Interviewer: What stands out at this site?

Designer: An arginine in a target loop, which the starting nanobody meets with a cluster of aspartates. The target is a bacterial pyridoxamine 5'-phosphate oxidase N-terminal domain-containing protein. All structures and outcomes here are computed, with no measured affinities behind them.

Interviewer: The target sequence is: MSDEQASEADSADYEDVTDWWLDEESEEAMLAAQAECTFIWANKEGWPVGVIMSFIWRQGRFWLTASSQRARIAAVRRDPRVCIVVTSTGAAGVPQRQTVTYKGICRLHDDDETKVWFYPELAAALHDGEDMQRHFARFLDSPRRVILEVEPTQRISFDGTKQSTATAAWIEGSR

The starting nanobody is: QVQLQESGGGLVQPGGSLRLSCAASGTIDSLDFMGWYRQAPGKERELVASILDDGSTDYAESVEGRFTISRDNVKNTLYLQMNSLKPEDTAMYYCRDFDDASWGQGTQVTVSS

The two are predicted to dock like this:
Amino acid sequence: MSDEQASEADSADYEDVTDWWLDEESEEAMLAAQAECTFIWANKEGWPVGVIMSFIWRQGRFWLTASSQRARIAAVRRDPRVCIVVTSTGAAGVPQRQTVTYKGICRLHDDDETKVWFYPELAAALHDGEDMQRHFARFLDSPRRVILEVEPTQRISFDGTKQSTATAAWIEGSR
Amino acid sequence: QVQLQESGGGLVQPGGSLRLSCAASGTIDSLDFMGWYRQAPGKERELVASILDDGSTDYAESVEGRFTISRDNVKNTLYLQMNSLKPEDTAMYYCRDFDDASWGQGTQVTVSS
Repeated sequence: MSDEQASEADSADYEDVTDWWLDEESEEAMLAAQAECTFIWANKEGWPVGVIMSFIWRQGRFWLTASSQRARIAAVRRDPRVCIVVTSTGAAGVPQRQTVTYKGICRLHDDDETKVWFYPELAAALHDGEDMQRHFARFLDSPRRVILEVEPTQRISFDGTKQSTATAAWIEGSR
Repeated sequence: QVQLQESGGGLVQPGGSLRLSCAASGTIDSLDFMGWYRQAPGKERELVASILDDGSTDYAESVEGRFTISRDNVKNTLYLQMNSLKPEDTAMYYCRDFDDASWGQGTQVTVSS
């Protein structure tokens, strides 16, 4: 079946999602502006389970935190494969309808070297004011808390602004 | 995802007291870092009190000495005892588990003569 016509771009195919991938700059801007993601793991029965978590995007990796007593921590010790979804919803200063899905490998940290930079950086991302940030960072550093580092291994992205533009051009070109 | 339900808000005169409750449920075994936030109209949410599972607490300067945070780990319930209430304490009050980024519906506290 050969249906690719070197056909004109007179009408962009709005069902072809490869035309609407986020470029690298848009992806970085969204990840820098957004503070929340969906964090997804596999439970013991193999079902995907997801929760909303705060995160830092730093040097190509996601950094998050939870108490070691949470089911998500036992799950990633058992199987470090996770999925993270980030959208532009609620993120100031970035275009709407952007999303990225990452498959990744999660590693856990409880060492002081990681804590010394991560807790203050997370507190600064979540709160204004130096006093509030110090208070929050101090309480993050509790005996049972661990830090999650997710290294992305595969991504799927979508830029809804490109889809909207292509649909409008298609309608005009179809006269 | 932890599910949180706040209650105990209401209308109270300046100088009065209220006790807020937050029932936690869901697929959790134990919570660690919890807190109470408040949001007045037109303002951002602010953290007013925090507690760890070992009982350590901290407070925003504006409420220290007047508010007391506590928790009952058997009932999975967080409390905020609010004494000597002032009109500037008027806000929607939310509890939060810091491992999850979701919020409950909150409970309204109104301090008015």

Numbering each chain sequentially, how do they meet?

Designer: That arginine is Arg70. Binder CDR3 faces it and the target's Arg72 and Arg145, while CDR1 and CDR2 cover a helical target patch around Phe136 and Phe139.

Interviewer: Is p.Ile28Asp with p.Phe33Leu, in CDR1, an upgrade?

Designer: Yes, a predicted upgrade, and it becomes the working design. Position 28 makes no steady contact either way. Leu33 keeps target Phe136 and Phe139 but loses Leu140, while framework Leu47 gains target His127 and Phe136. The smaller side chain may let the surfaces settle together, though neither substitution is isolated.

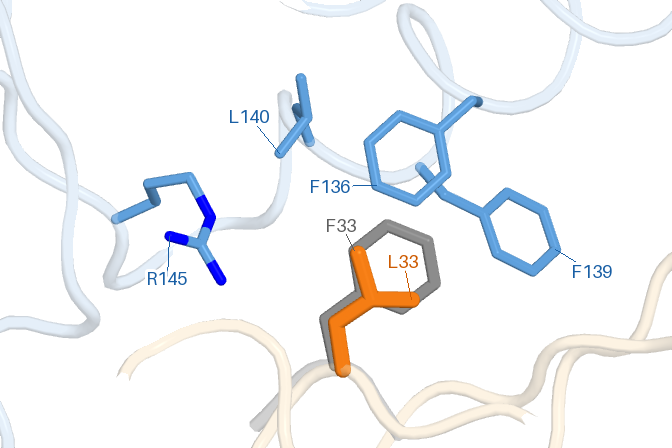
Binder p.Phe33Leu near target Phe136, Phe139 and Leu140, with the old side chain gray, the new orange and the target's residues blue. Each close-up shows one of several predicted models, with close polar atoms joined by dashes; some don't hold up in repeat predictions, and the text doesn't count them.

Interviewer: Does p.Leu31Phe with p.Leu33Asp gain binding?

Designer: No, it is predicted to lose binding. Phe31 gives up a faint touch on target Arg70. Asp33 leaves target Phe136 and takes over Ser142 and Arg145 from binder Asp32, plausibly sacrificing hydrophobic contact just to relocate polar bonds.

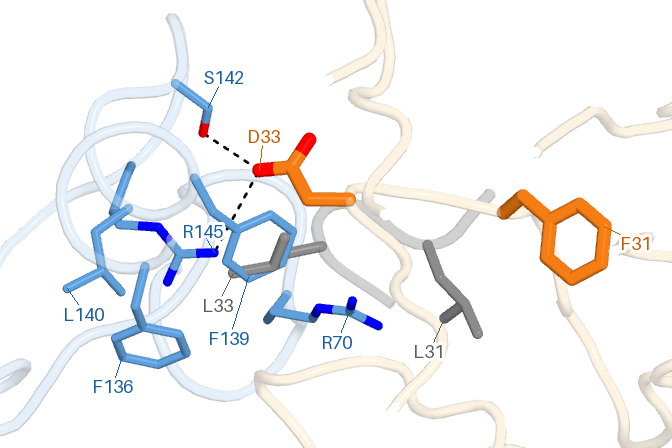
Binder p.Leu33Asp and p.Leu31Phe with target Arg70, Phe136, Phe139, Ser142 and Arg145.

Interviewer: Does p.Asp29Leu with p.Asp100Leu make it stickier?

Designer: No, far less sticky in the prediction, with no reliable placement. Asp29 in CDR1 grazed target Gln69, and Asp100 in CDR3 paired with Arg70 and Arg72. Greasy side chains probably suit this polar region poorly, but either could be responsible.

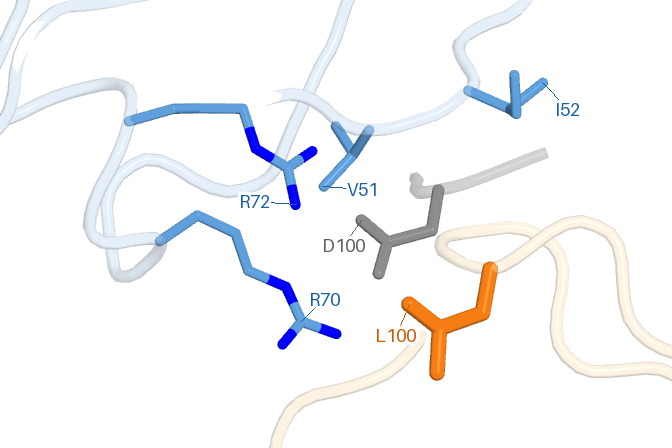
Binder p.Asp100Leu with target Val51, Ile52, Arg70 and Arg72.

Interviewer: Which way does affinity move with p.Asp32Glu and p.Asp58Phe?

Designer: Upward, as modelled, so both are kept. Glu32 preserves the contacts with target Ser67, Ser142 and Arg145. In CDR2, Phe58 forfeits a hydrogen bond to target His135 but lies against Met132, His135 and Phe139, natural company for an aromatic ring.

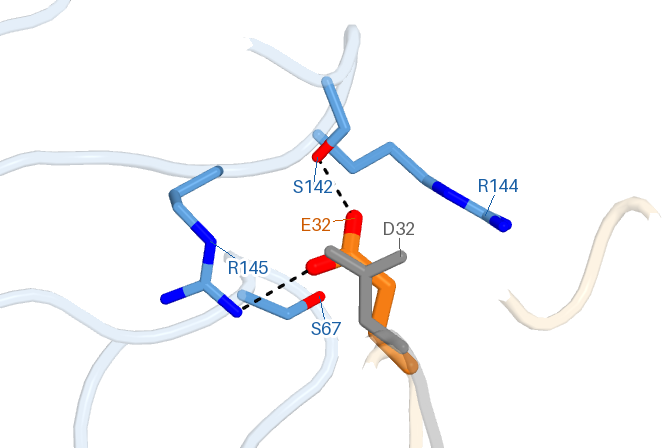
Binder p.Asp32Glu with target Ser67, Ser142, Arg144 and Arg145.

Interviewer: Weaker or stronger with p.Thr27Gln?

Designer: Neither, by prediction, and the working design stands. This CDR1 threonine only brushed target Arg70, and glutamine finds no lasting partner, so little seems at stake.

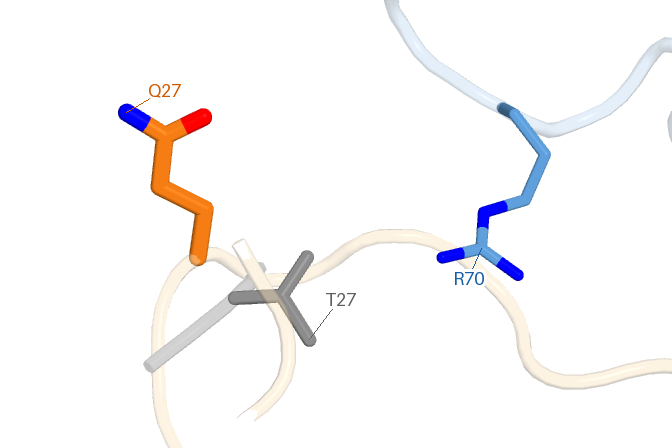
Binder p.Thr27Gln near target Arg70.

Interviewer: Is p.Thr57Phe an improvement?

Designer: Yes, a predicted improvement, and it carries forward. Both side chains merely skim target Phe139. However, binder Ser56 now meets Phe139, and Leu33 and Phe58 reach target Phe136, so the benefit may be indirect, through the seating of CDR2.

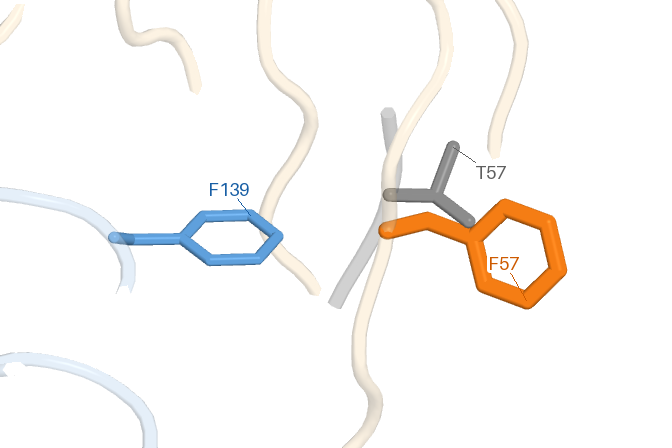
Binder p.Thr57Phe near target Phe139.

Interviewer: Does p.Ser50Asp with p.Asp100Asn count as a gain?

Designer: No, predicted binding is about unchanged, and neither is kept. Asp50 in CDR2 adds a hydrogen bond to target His135. Asn100 loses the salt bridges to Arg70 and Arg72, and binder Leu47 and Phe58 slip off Phe136. Effects may cancel, but the charge at 100 looks dispensable here.

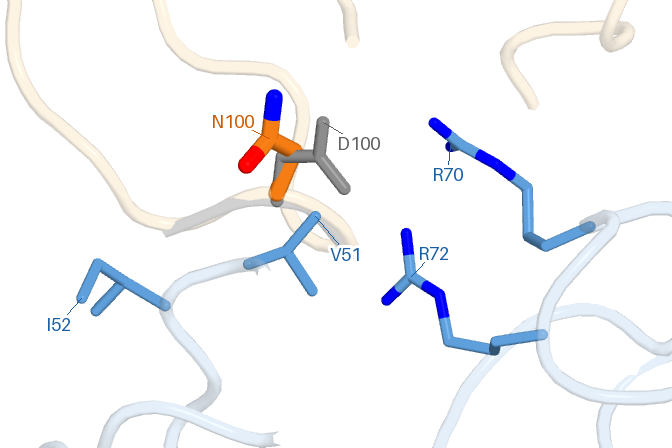
Binder p.Asp100Asn with target Val51, Ile52, Arg70 and Arg72.

Interviewer: Is it stickier with p.Phe58Ile?

Designer: No, it is expected to be less sticky. Isoleucine retains target Phe136 and Phe139 but misses Met132 and His135. Hydrophobicity alone seems insufficient without the ring's reach.

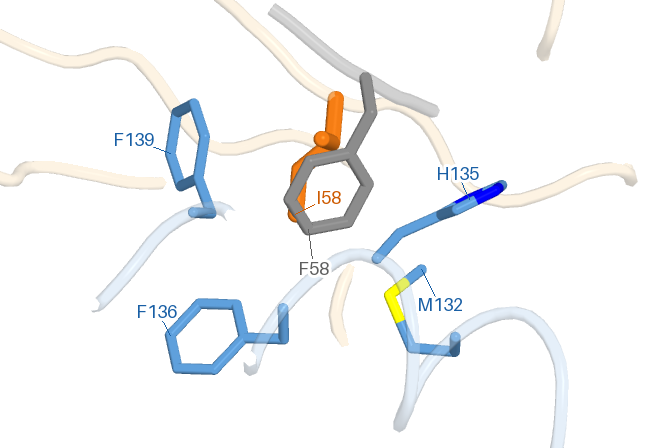
Binder p.Phe58Ile with target Met132, His135, Phe136 and Phe139.

Interviewer: Where do p.Glu32Asp and p.Ser50Asp take affinity?

Designer: Computed affinity stays about level, so the working design holds. Asp32 makes the same contacts as glutamate. Asp50 again bonds to target His135, and again binder Leu47 and Phe58 lose Phe136. Either acid seems adequate at 32, hinting that Phe58 drove the earlier gain.

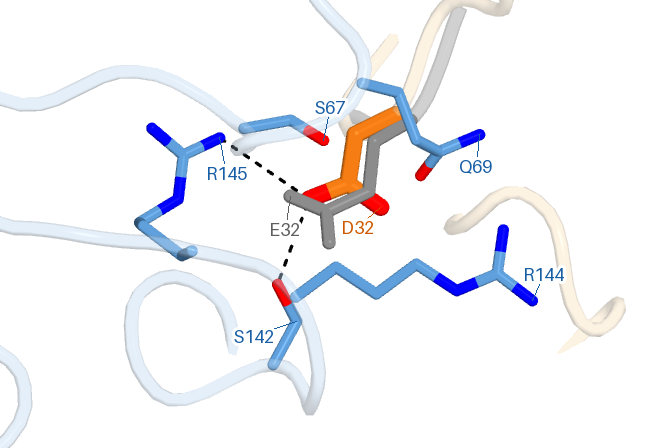
Binder p.Glu32Asp with target Ser67, Gln69, Ser142, Arg144 and Arg145.

Interviewer: Stronger or weaker with p.Asp29Glu and p.Asp99Thr?

Designer: Much weaker by prediction, with no trustworthy pose. In the working design, Asp29 touches target Arg70 and bonds to the backbone of Ala71. Asp99 in CDR3 bridges Arg70 and Arg145 and bonds to the backbone of Ser67. Threonine cannot supply that charge, though this mutant doesn't separate the substitutions.

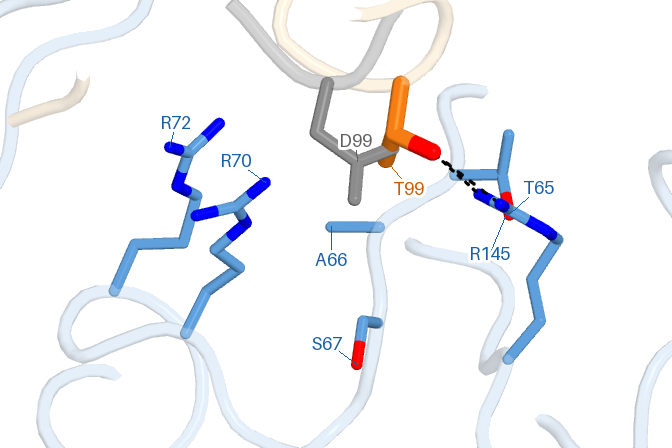
Binder p.Asp99Thr with target Thr65, Ala66, Ser67, Arg70, Arg72 and Arg145.

Interviewer: Would p.Leu31Ile with p.Asp97Tyr be an upgrade?

Designer: No, a large predicted downgrade. Ile31 loses a marginal contact with target Arg70, and in CDR3, Tyr97 replaces a salt bridge to that arginine with a hydrogen bond. Lost charge and added bulk at 97 are the likelier causes, though not isolated.

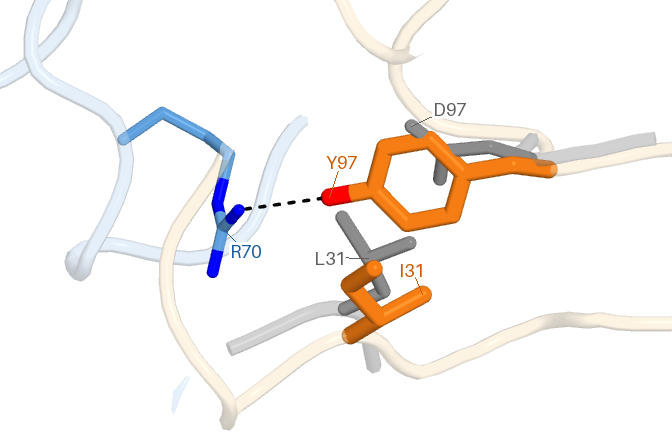
Binder p.Asp97Tyr and p.Leu31Ile near target Arg70.

Interviewer: Is binding gained with p.Ser56Pro and p.Arg96Lys?

Designer: No, predicted binding falls sharply. Pro56 still touches target Phe139, but Lys96 in CDR3 drops arginine's salt bridge to Glu36, and binder Leu47 and Phe58 leave Phe136. Proline might distort CDR2, but the contacts alone don't settle the cause.

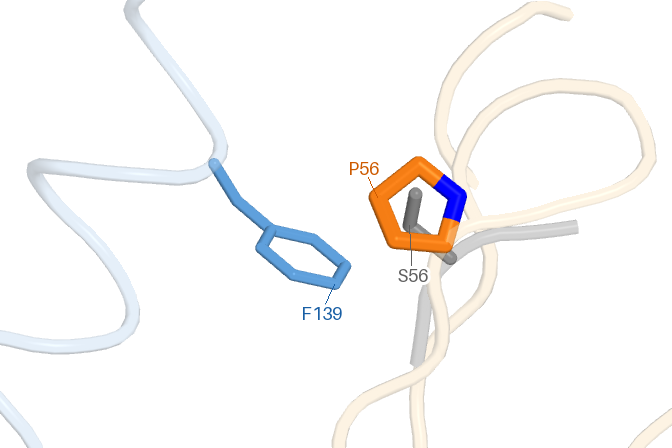
Binder p.Ser56Pro beside target Phe139.

Interviewer: Does p.Asp99Gln alone make it stickier?

Designer: No, far less sticky as modelled, and no convincing complex forms. Glutamine can hydrogen-bond, but it is longer and neutral, presumably a poor replacement between target Arg70 and Arg145.

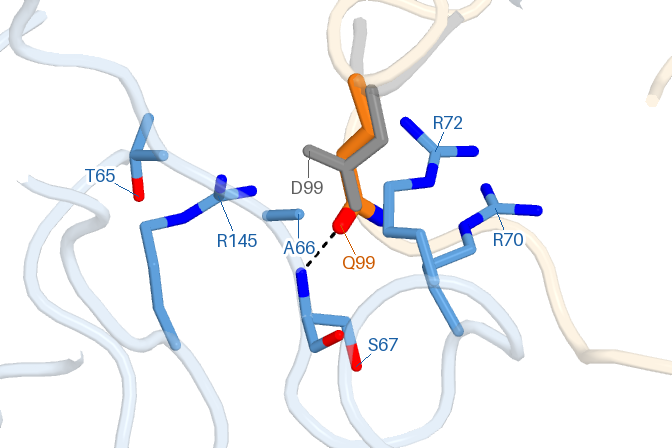
Binder p.Asp99Gln with target Thr65, Ala66, Ser67, Arg70, Arg72 and Arg145.

Interviewer: Which direction with p.Asp99Tyr?

Designer: Steeply downward in predicted affinity, again without a dependable pose. Tyrosine removes the charge and probably crowds the space by target Ala66 and Ser67. Every replacement tried here is neutral, so charge and size can't be fully separated.

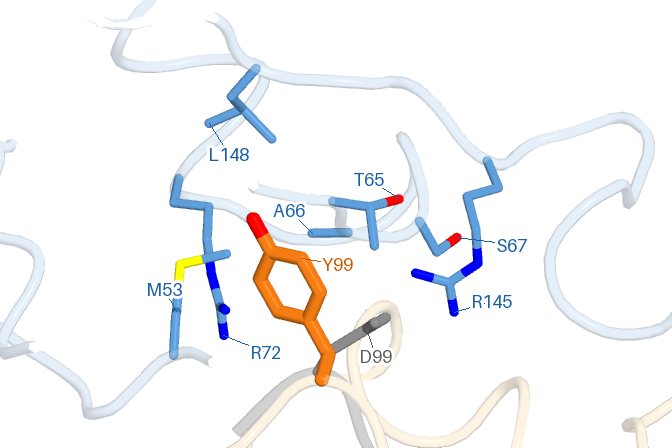
Binder p.Asp99Tyr laid onto the earlier design's pose, with target Met53, Thr65, Ala66, Ser67, Arg72 and Arg145.

Interviewer: Weaker or stronger with p.Arg96Gly?

Designer: Neither, in the prediction, so Arg96 stays. The salt bridge to target Glu36 vanishes at little apparent cost. That shifts suspicion for the earlier drop toward Pro56, although lysine could bring problems of its own.

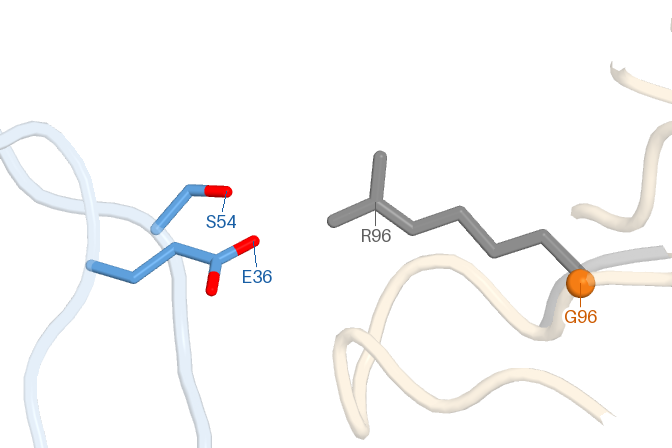
Binder p.Arg96Gly near target Glu36 and Ser54.

Interviewer: Is p.Leu31Gln with p.Phe98Leu a step up?

Designer: No, a predicted step down. Gln31 grazes target Arg70 as leucine did. In CDR3, Leu98 keeps target Phe136 but loses Leu126 and Leu140, suggesting that it underfills a hydrophobic hollow, though Gln31 may contribute.

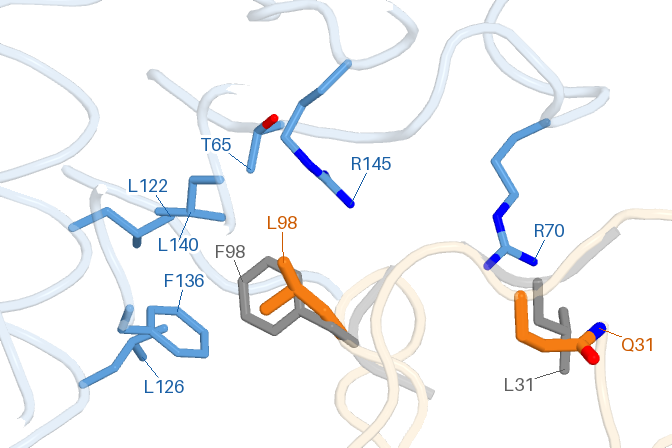
Binder p.Phe98Leu and p.Leu31Gln with target Arg70, Leu126, Phe136 and Leu140.

Interviewer: Which design is best overall?

Designer: The one carrying p.Ile28Asp, p.Asp32Glu, p.Phe33Leu, p.Thr57Phe and p.Asp58Phe. It is predicted to bind far better than the start, with a confidently modelled interface.

Its sequence is: QVQLQESGGGLVQPGGSLRLSCAASGTDDSLELMGWYRQAPGKERELVASILDDGSFFYAESVEGRFTISRDNVKNTLYLQMNSLKPEDTAMYYCRDFDDASWGQGTQVTVSS

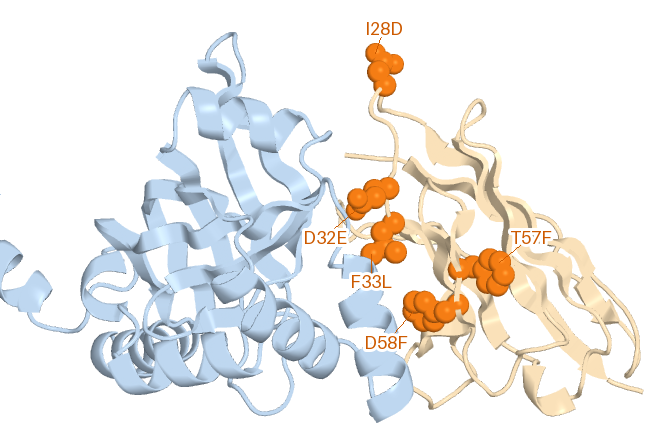
The final complex, with the target pale blue, the binder pale orange and side chains that differ from the start as orange spheres.

Interviewer: What does this target want from a binder?

Designer: The predictions favor acids facing its arginines: above all Asp99 between Arg70 and Arg145, probably Asp97 beside Arg70, and either acid at 32. Against its hydrophobic helical surface, they favor binder Phe58, probably Phe98 and Leu33, with Phe57 apparently helping indirectly.

They argue against replacing Asp99 with a neutral residue or shrinking Phe58. Less certainly, since these come from paired substitutions, avoid leucine at 29 and 100, aspartate at 33, proline at 56, tyrosine at 97 and leucine at 98. Mutants adding a hydrogen bond to target His135 bring no net gain, and the salt bridge to target Glu36 appears optional.